# Fitting a nanobody to a phage XkdN-like protein

A surface that mixes oily and charged side chains asks two things of a binder: cover the hydrocarbon closely, and give any polar group shut away from water a new partner. This site on a phage XkdN-like protein from Clostridium posed both problems, with helices bearing isoleucine, methionine and tyrosine alongside lysine and aspartate.

Target sequence: MAIKIEDLLKNKGILDEKISEKTKELTIKSLKENGIGDGKIIIKSLDMDTIQSAIREAKGDMYKSSIIACYKGIIEPNLKDKKLHEGYGCKTNPHGIVNHFLDPSEVKAVSDEISALSGVGRDASEVIEEIKK

The starting binder was a 114-residue nanobody: QVQLQESGGGLVQAGGSLRLSCAASGSITSNNVVGWYRQAPGKQREFVAISYSKGTYYAGSVKGRFTISRDNAKNTVYLQMNSLEPEDTAVYYCNVARGFKGYWGQGTQVTVSA

All structures and outcomes here are model predictions, and none was measured in an experiment. Residues are numbered sequentially along each chain, not by an antibody scheme. Each variant carried one substitution and was compared with its parent, the best design up to that point.

## 1. V33I

V33I in CDR1 gave what was probably a better binder, according to the prediction. The valine had rested against the target's M62, Y63 and K108, and isoleucine kept those neighbours. It retains valine's branch near the backbone and adds a carbon, which may have filled this largely hydrocarbon space more snugly. The variant became the parent.

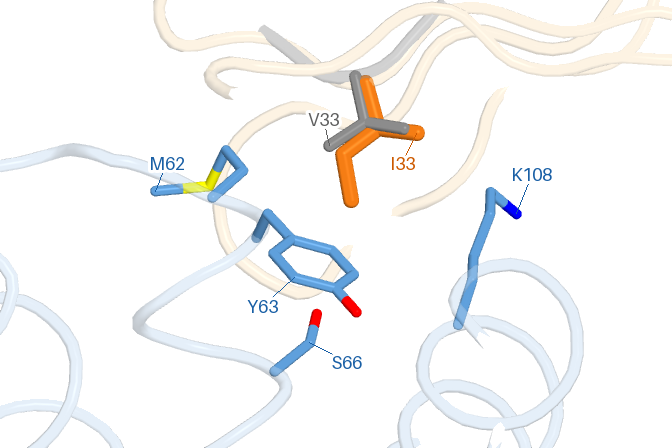
V33I beside target M62, Y63, S66 and K108, with the old side chain gray, the new one orange and target residues blue, as in all the close-ups. The close-ups each come from a single predicted structure, whose polar contacts are dashed; the text counts only contacts that most of the models share.

## 2. Y52F

The thing to know about Y52F is that it greatly weakened the predicted interaction. In the parent, this CDR2 tyrosine lay against the target's Y63 and P104; with phenylalanine, the binder could not be placed reliably. Only a hydroxyl had been removed, and it had no identified hydrogen bond to the target, so the contacts did not explain the loss. Tyrosine stayed.

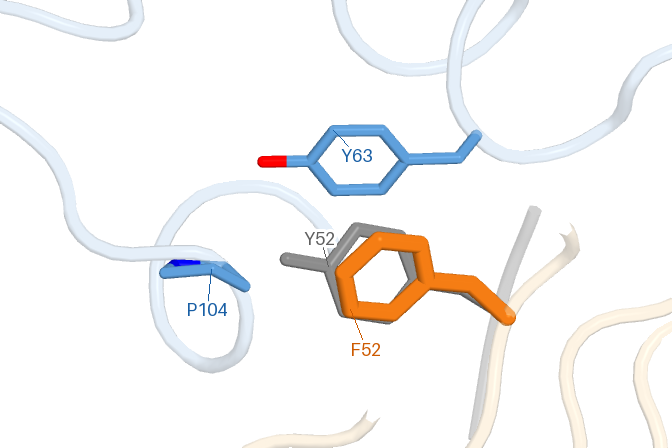
Y52F laid onto the parent's pose, with target Y63 and P104.

## 3. N95L

Think of N95L as a large downgrade to predicted binding. The asparagine, at the base of CDR3, had hydrogen-bonded to the target's K108, and the leucine variant had no dependable modelled position. Leucine is similar in size but cannot accept a hydrogen bond, so it probably left the lysine's charge facing hydrocarbon. Asparagine was retained.

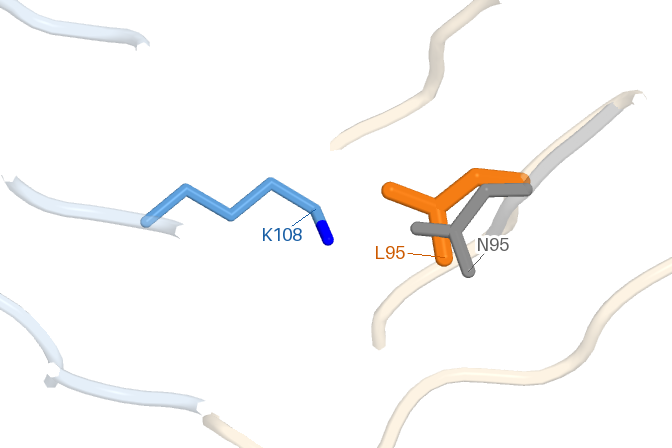
N95L superimposed on the parent's pose, near target K108.

## 4. I33L

Versus the parent, I33L was predicted to bind worse. Leucine still reached the target's K108 but lost M62 and Y63, and a hydrogen bond from the binder's K101 to the backbone of target G121 also disappeared. Valine and isoleucine both branch at the first side-chain carbon, whereas leucine branches farther out, suggesting that shape mattered here as well as greasiness. Isoleucine remained.

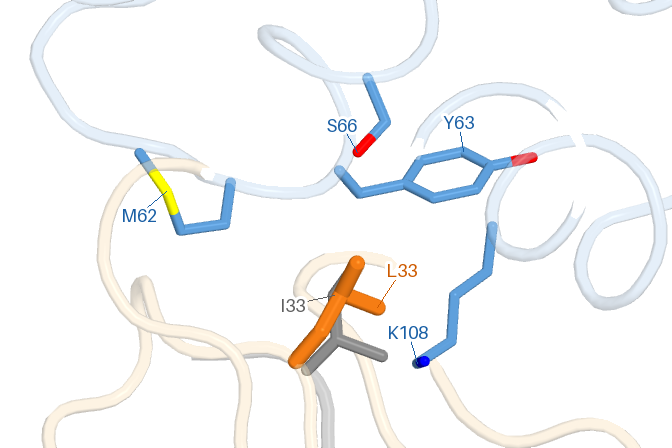
I33L among target M62, Y63, S66 and K108.

## 5. N32D

Introduced into CDR1, N32D was a large improvement in predicted binding. Both residues only grazed the target's M62. Elsewhere, the binder's F100 gained contact with M62, while its K101 lost the hydrogen bond to the backbone of target G121.

The local contacts did not account for so large a gain. The new negative charge may have helped position the binding loops, though that is conjecture. This variant, carrying I33 and D32, became the parent.

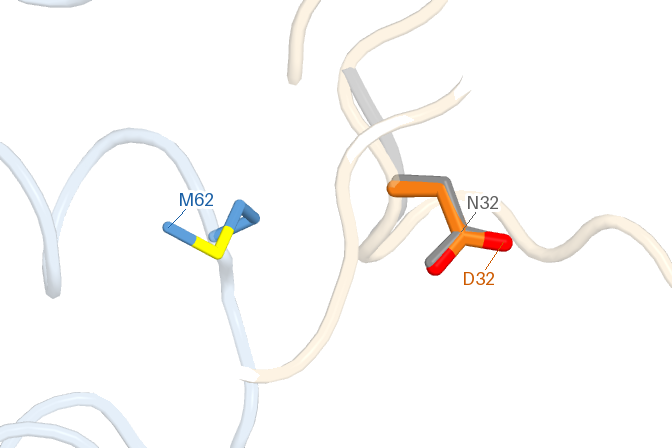
N32D next to target M62.

## 6. Y57R

Y57R in CDR2 produced a probably much worse binder in the model. The tyrosine had hydrogen-bonded to the target's D103 and lain across D103, P104 and S105. With arginine, no trustworthy arrangement emerged. Arginine can pair with aspartate in principle, but its flexible chain was presumably a poor replacement for a ring that covered the proline while holding a hydroxyl in place. Tyrosine was kept.

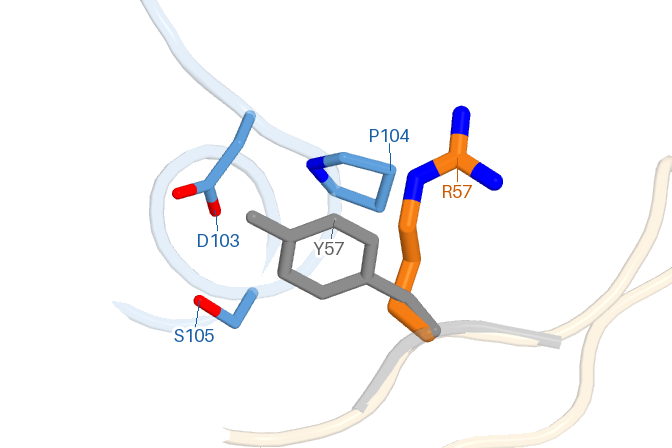
Y57R overlaid on the parent's pose, with target D103, P104 and S105.

## 7. Y52F

Made on the parent that now carried D32, Y52F again weakened the predicted interaction severely. Tyrosine had still been touching the target's Y63 and P104, and the phenylalanine variant again had no reliable placement. The gain from D32 evidently did not make the hydroxyl dispensable, and the parent stood.

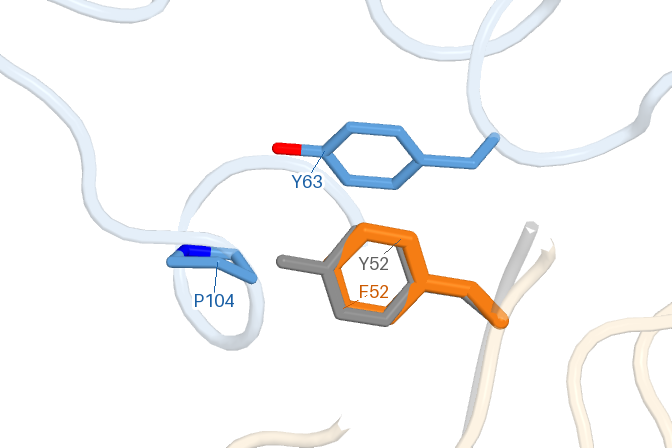
Y52F placed on the pose of the D32 parent, beside target Y63 and P104.

## 8. K101S

K101S, in CDR3, amounted to a large downgrade in computed binding. The lysine had leaned against G121 in a target loop, while serine made no lasting contact with the target. Serine's short reach may be part of the reason, as may the loss of positive charge near the target's acidic tail, but the small lost contact hardly explained the size of the drop. Lysine stayed.

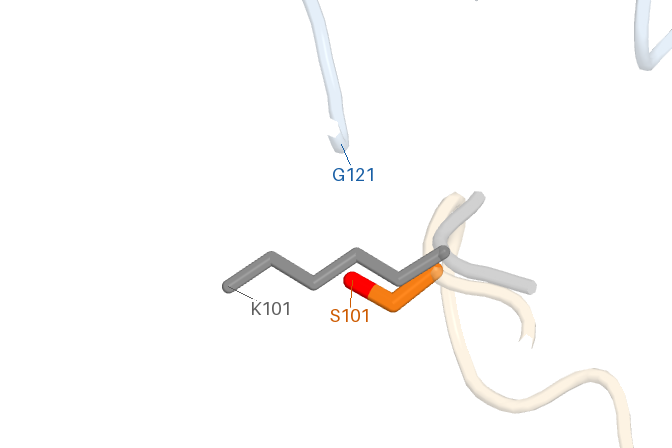
K101S near target G121.

## 9. G102N

Compared with the parent, G102N was expected to bind better. This CDR3 glycine had made no persistent contact, whereas asparagine hydrogen-bonded to the target's K108 and D112. An amide suits such a pair, because its oxygen can accept a hydrogen bond from lysine while its nitrogen donates one to aspartate. Those bonds plausibly produced the gain, and N102 joined I33 and D32 in the new parent.

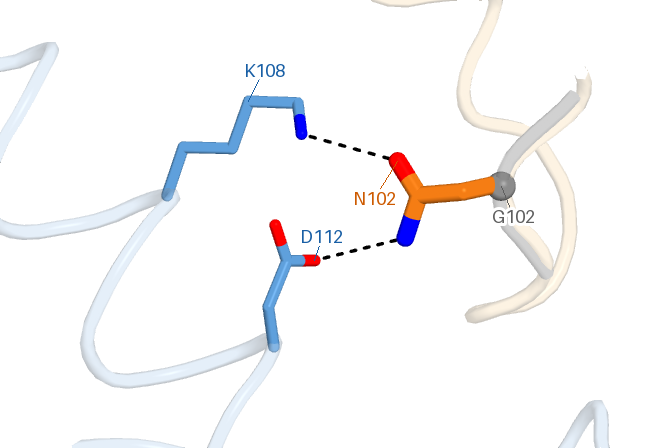
G102N with target K108 and D112.

## 10. Y52F

Introduced alongside N102, Y52F was a setback for predicted binding, though a milder one than before. This time the complex could be modelled, and phenylalanine touched the target's Y63 and P104 just as tyrosine had. Meanwhile, the binder's F100 traded target A54 for S115.

The new parent may have been better able to absorb the change. The ring kept its partners, so the reason for preferring the hydroxyl remained unclear. Tyrosine was again retained.

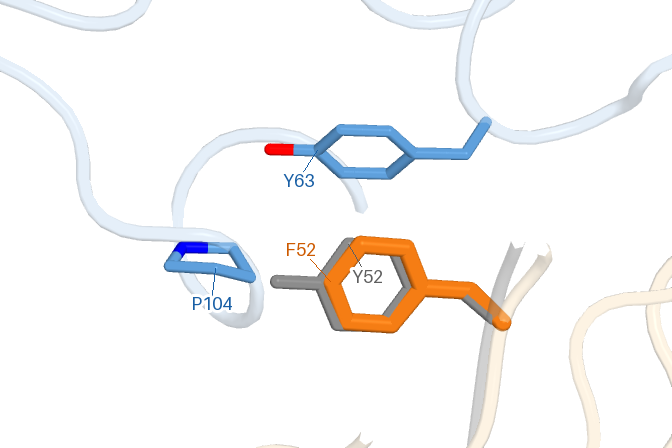
Y52F against target Y63 and P104.

## 11. F100G

F100G left what was probably a far worse binder, by the model's estimate. The CDR3 phenylalanine had nestled among the target's I51, A54, I55, M62, S65 and A69, a mostly nonpolar pocket formed by helices. With glycine, the binder had no credible placement. Removing the ring likely emptied the pocket and may also have loosened the loop. F100 stayed.

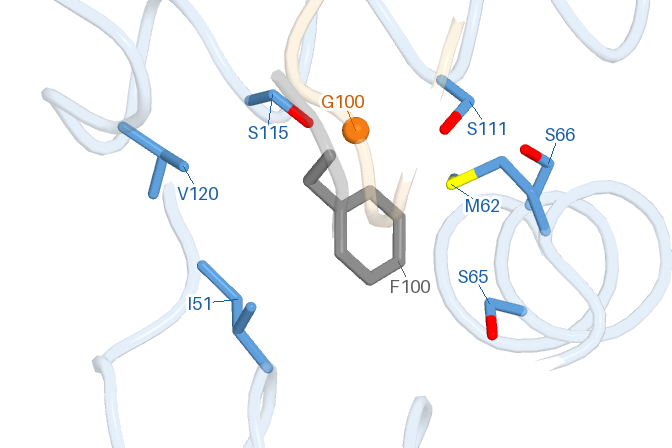
F100G laid onto the parent's pose, with target I51, M62, S65, S66, S111, S115 and V120.

## 12. I50Y

The main point about I50Y is that it weakened the modelled interaction. The CDR2 isoleucine had touched the target's P104. Tyrosine kept that contact, hydrogen-bonded to the P104 backbone and extended to target S105 and K108. The added contacts did not explain the decline, although the bulky ring may have crowded the interface or cost the lysine some access to water. Isoleucine was kept.

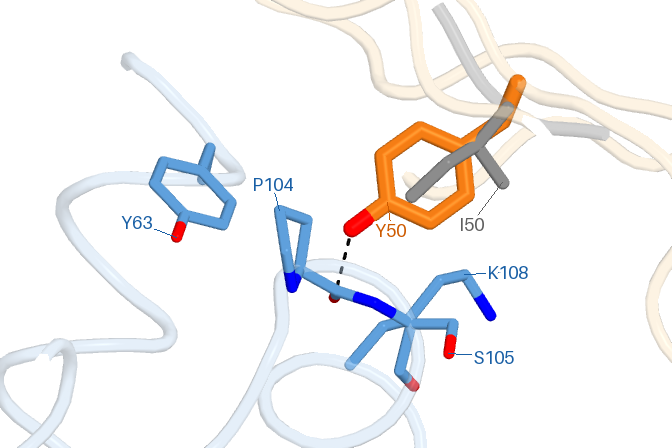
I50Y beside target Y63, P104, S105 and K108.

## 13. S53P

Think of S53P as a downgrade to expected binding. The CDR2 serine had hydrogen-bonded to the target's D61, while proline merely rested against it. The binder's F100 also exchanged target A54 for S115. Proline has neither a hydroxyl nor a backbone NH to offer a carboxylate, and its ring restricts the loop; either could have contributed. Serine remained.

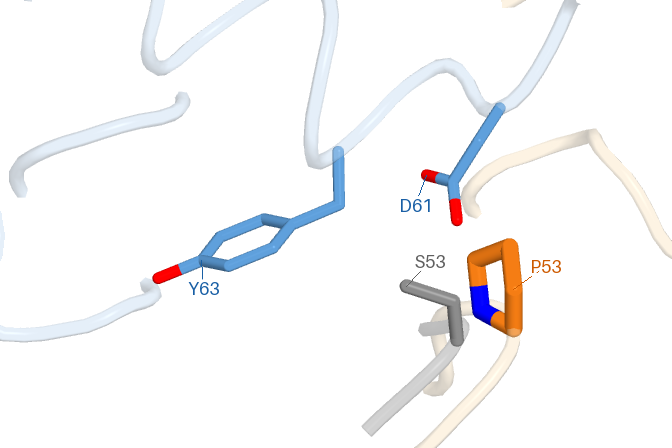
S53P near target D61 and Y63.

## 14. N31L

Versus the parent, N31L was predicted to bind about equally well. Like asparagine, leucine at this CDR1 position touched the target's G60 and D61 and kept a backbone-to-backbone hydrogen bond with M62. That bond needs no particular side-chain group, which probably explains the tolerance. The parent was not replaced.

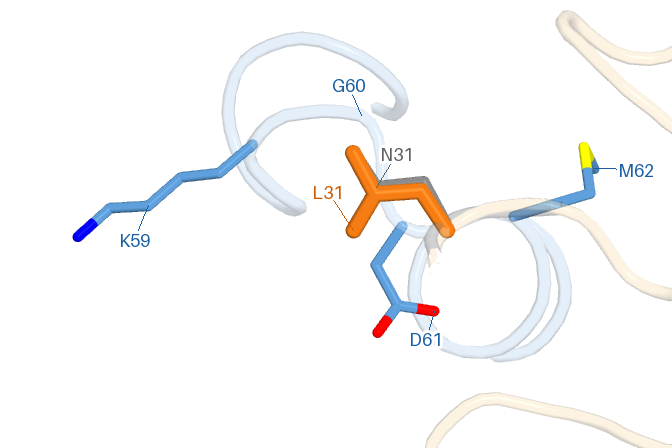
N31L alongside target K59, G60, D61 and M62.

## 15. N31K

Introduced at the same position, N31K was a roughly neutral change for predicted binding. Lysine preserved the contacts with the target's G60, D61 and M62 and added a hydrogen bond to the backbone of target K59. A bond made by a flexible side chain in competition with water may be worth little. Asparagine stayed.

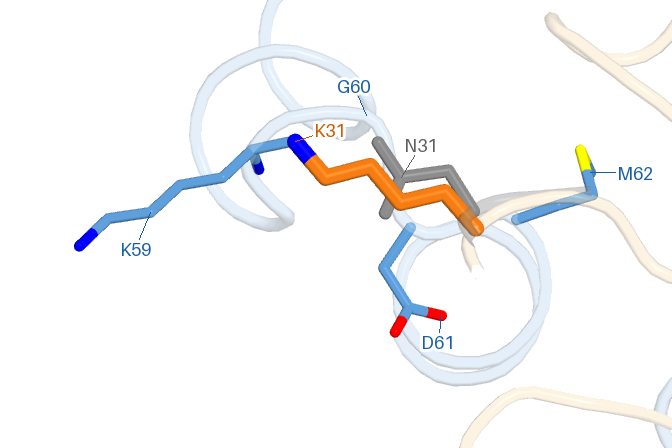
N31K alongside target K59, G60, D61 and M62.

## What this target wants

The best design was variant 9, which combined V33I, N32D and G102N. It was predicted to bind far better than the starting nanobody, with a confidently modelled interface.

Final sequence: QVQLQESGGGLVQAGGSLRLSCAASGSITSNDIVGWYRQAPGKQREFVAISYSKGTYYAGSVKGRFTISRDNAKNTVYLQMNSLEPEDTAVYYCNVARGFKNYWGQGTQVTVSA

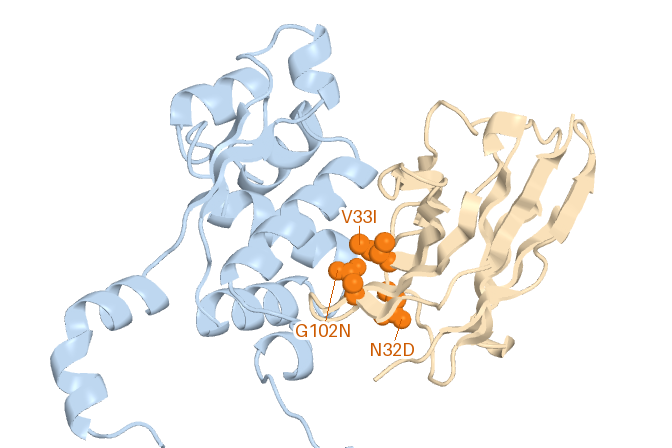
The final complex, with the target pale blue, the binder pale orange and the side chains that differ from the start shown as orange spheres.

The predictions favored nonpolar side chains that fit their spaces: the binder's F100 in the helical pocket, I33 against target M62 and Y63, and I50 against target P104. Around that proline they also favored tyrosines at binder positions 52 and 57, the latter hydrogen-bonding to target D103.

The target's charges were best met by small, neutral polar groups, with the binder's N95 and N102 at K108, N102 also at D112, and S53 at D61. The binder's D32 and K101 were preferred too, for reasons the contacts left largely open. Position 31 contributed a backbone hydrogen bond and accepted amide, hydrocarbon and charged side chains alike.

The predictions argued against emptying the pocket at 100, replacing hydrogen-bonding residues with hydrocarbon at 53 or 95, and shortening 101 to serine. They also disfavored arginine at 57, a bulky ring at 50, and even the modest swaps to leucine at 33 and phenylalanine at 52.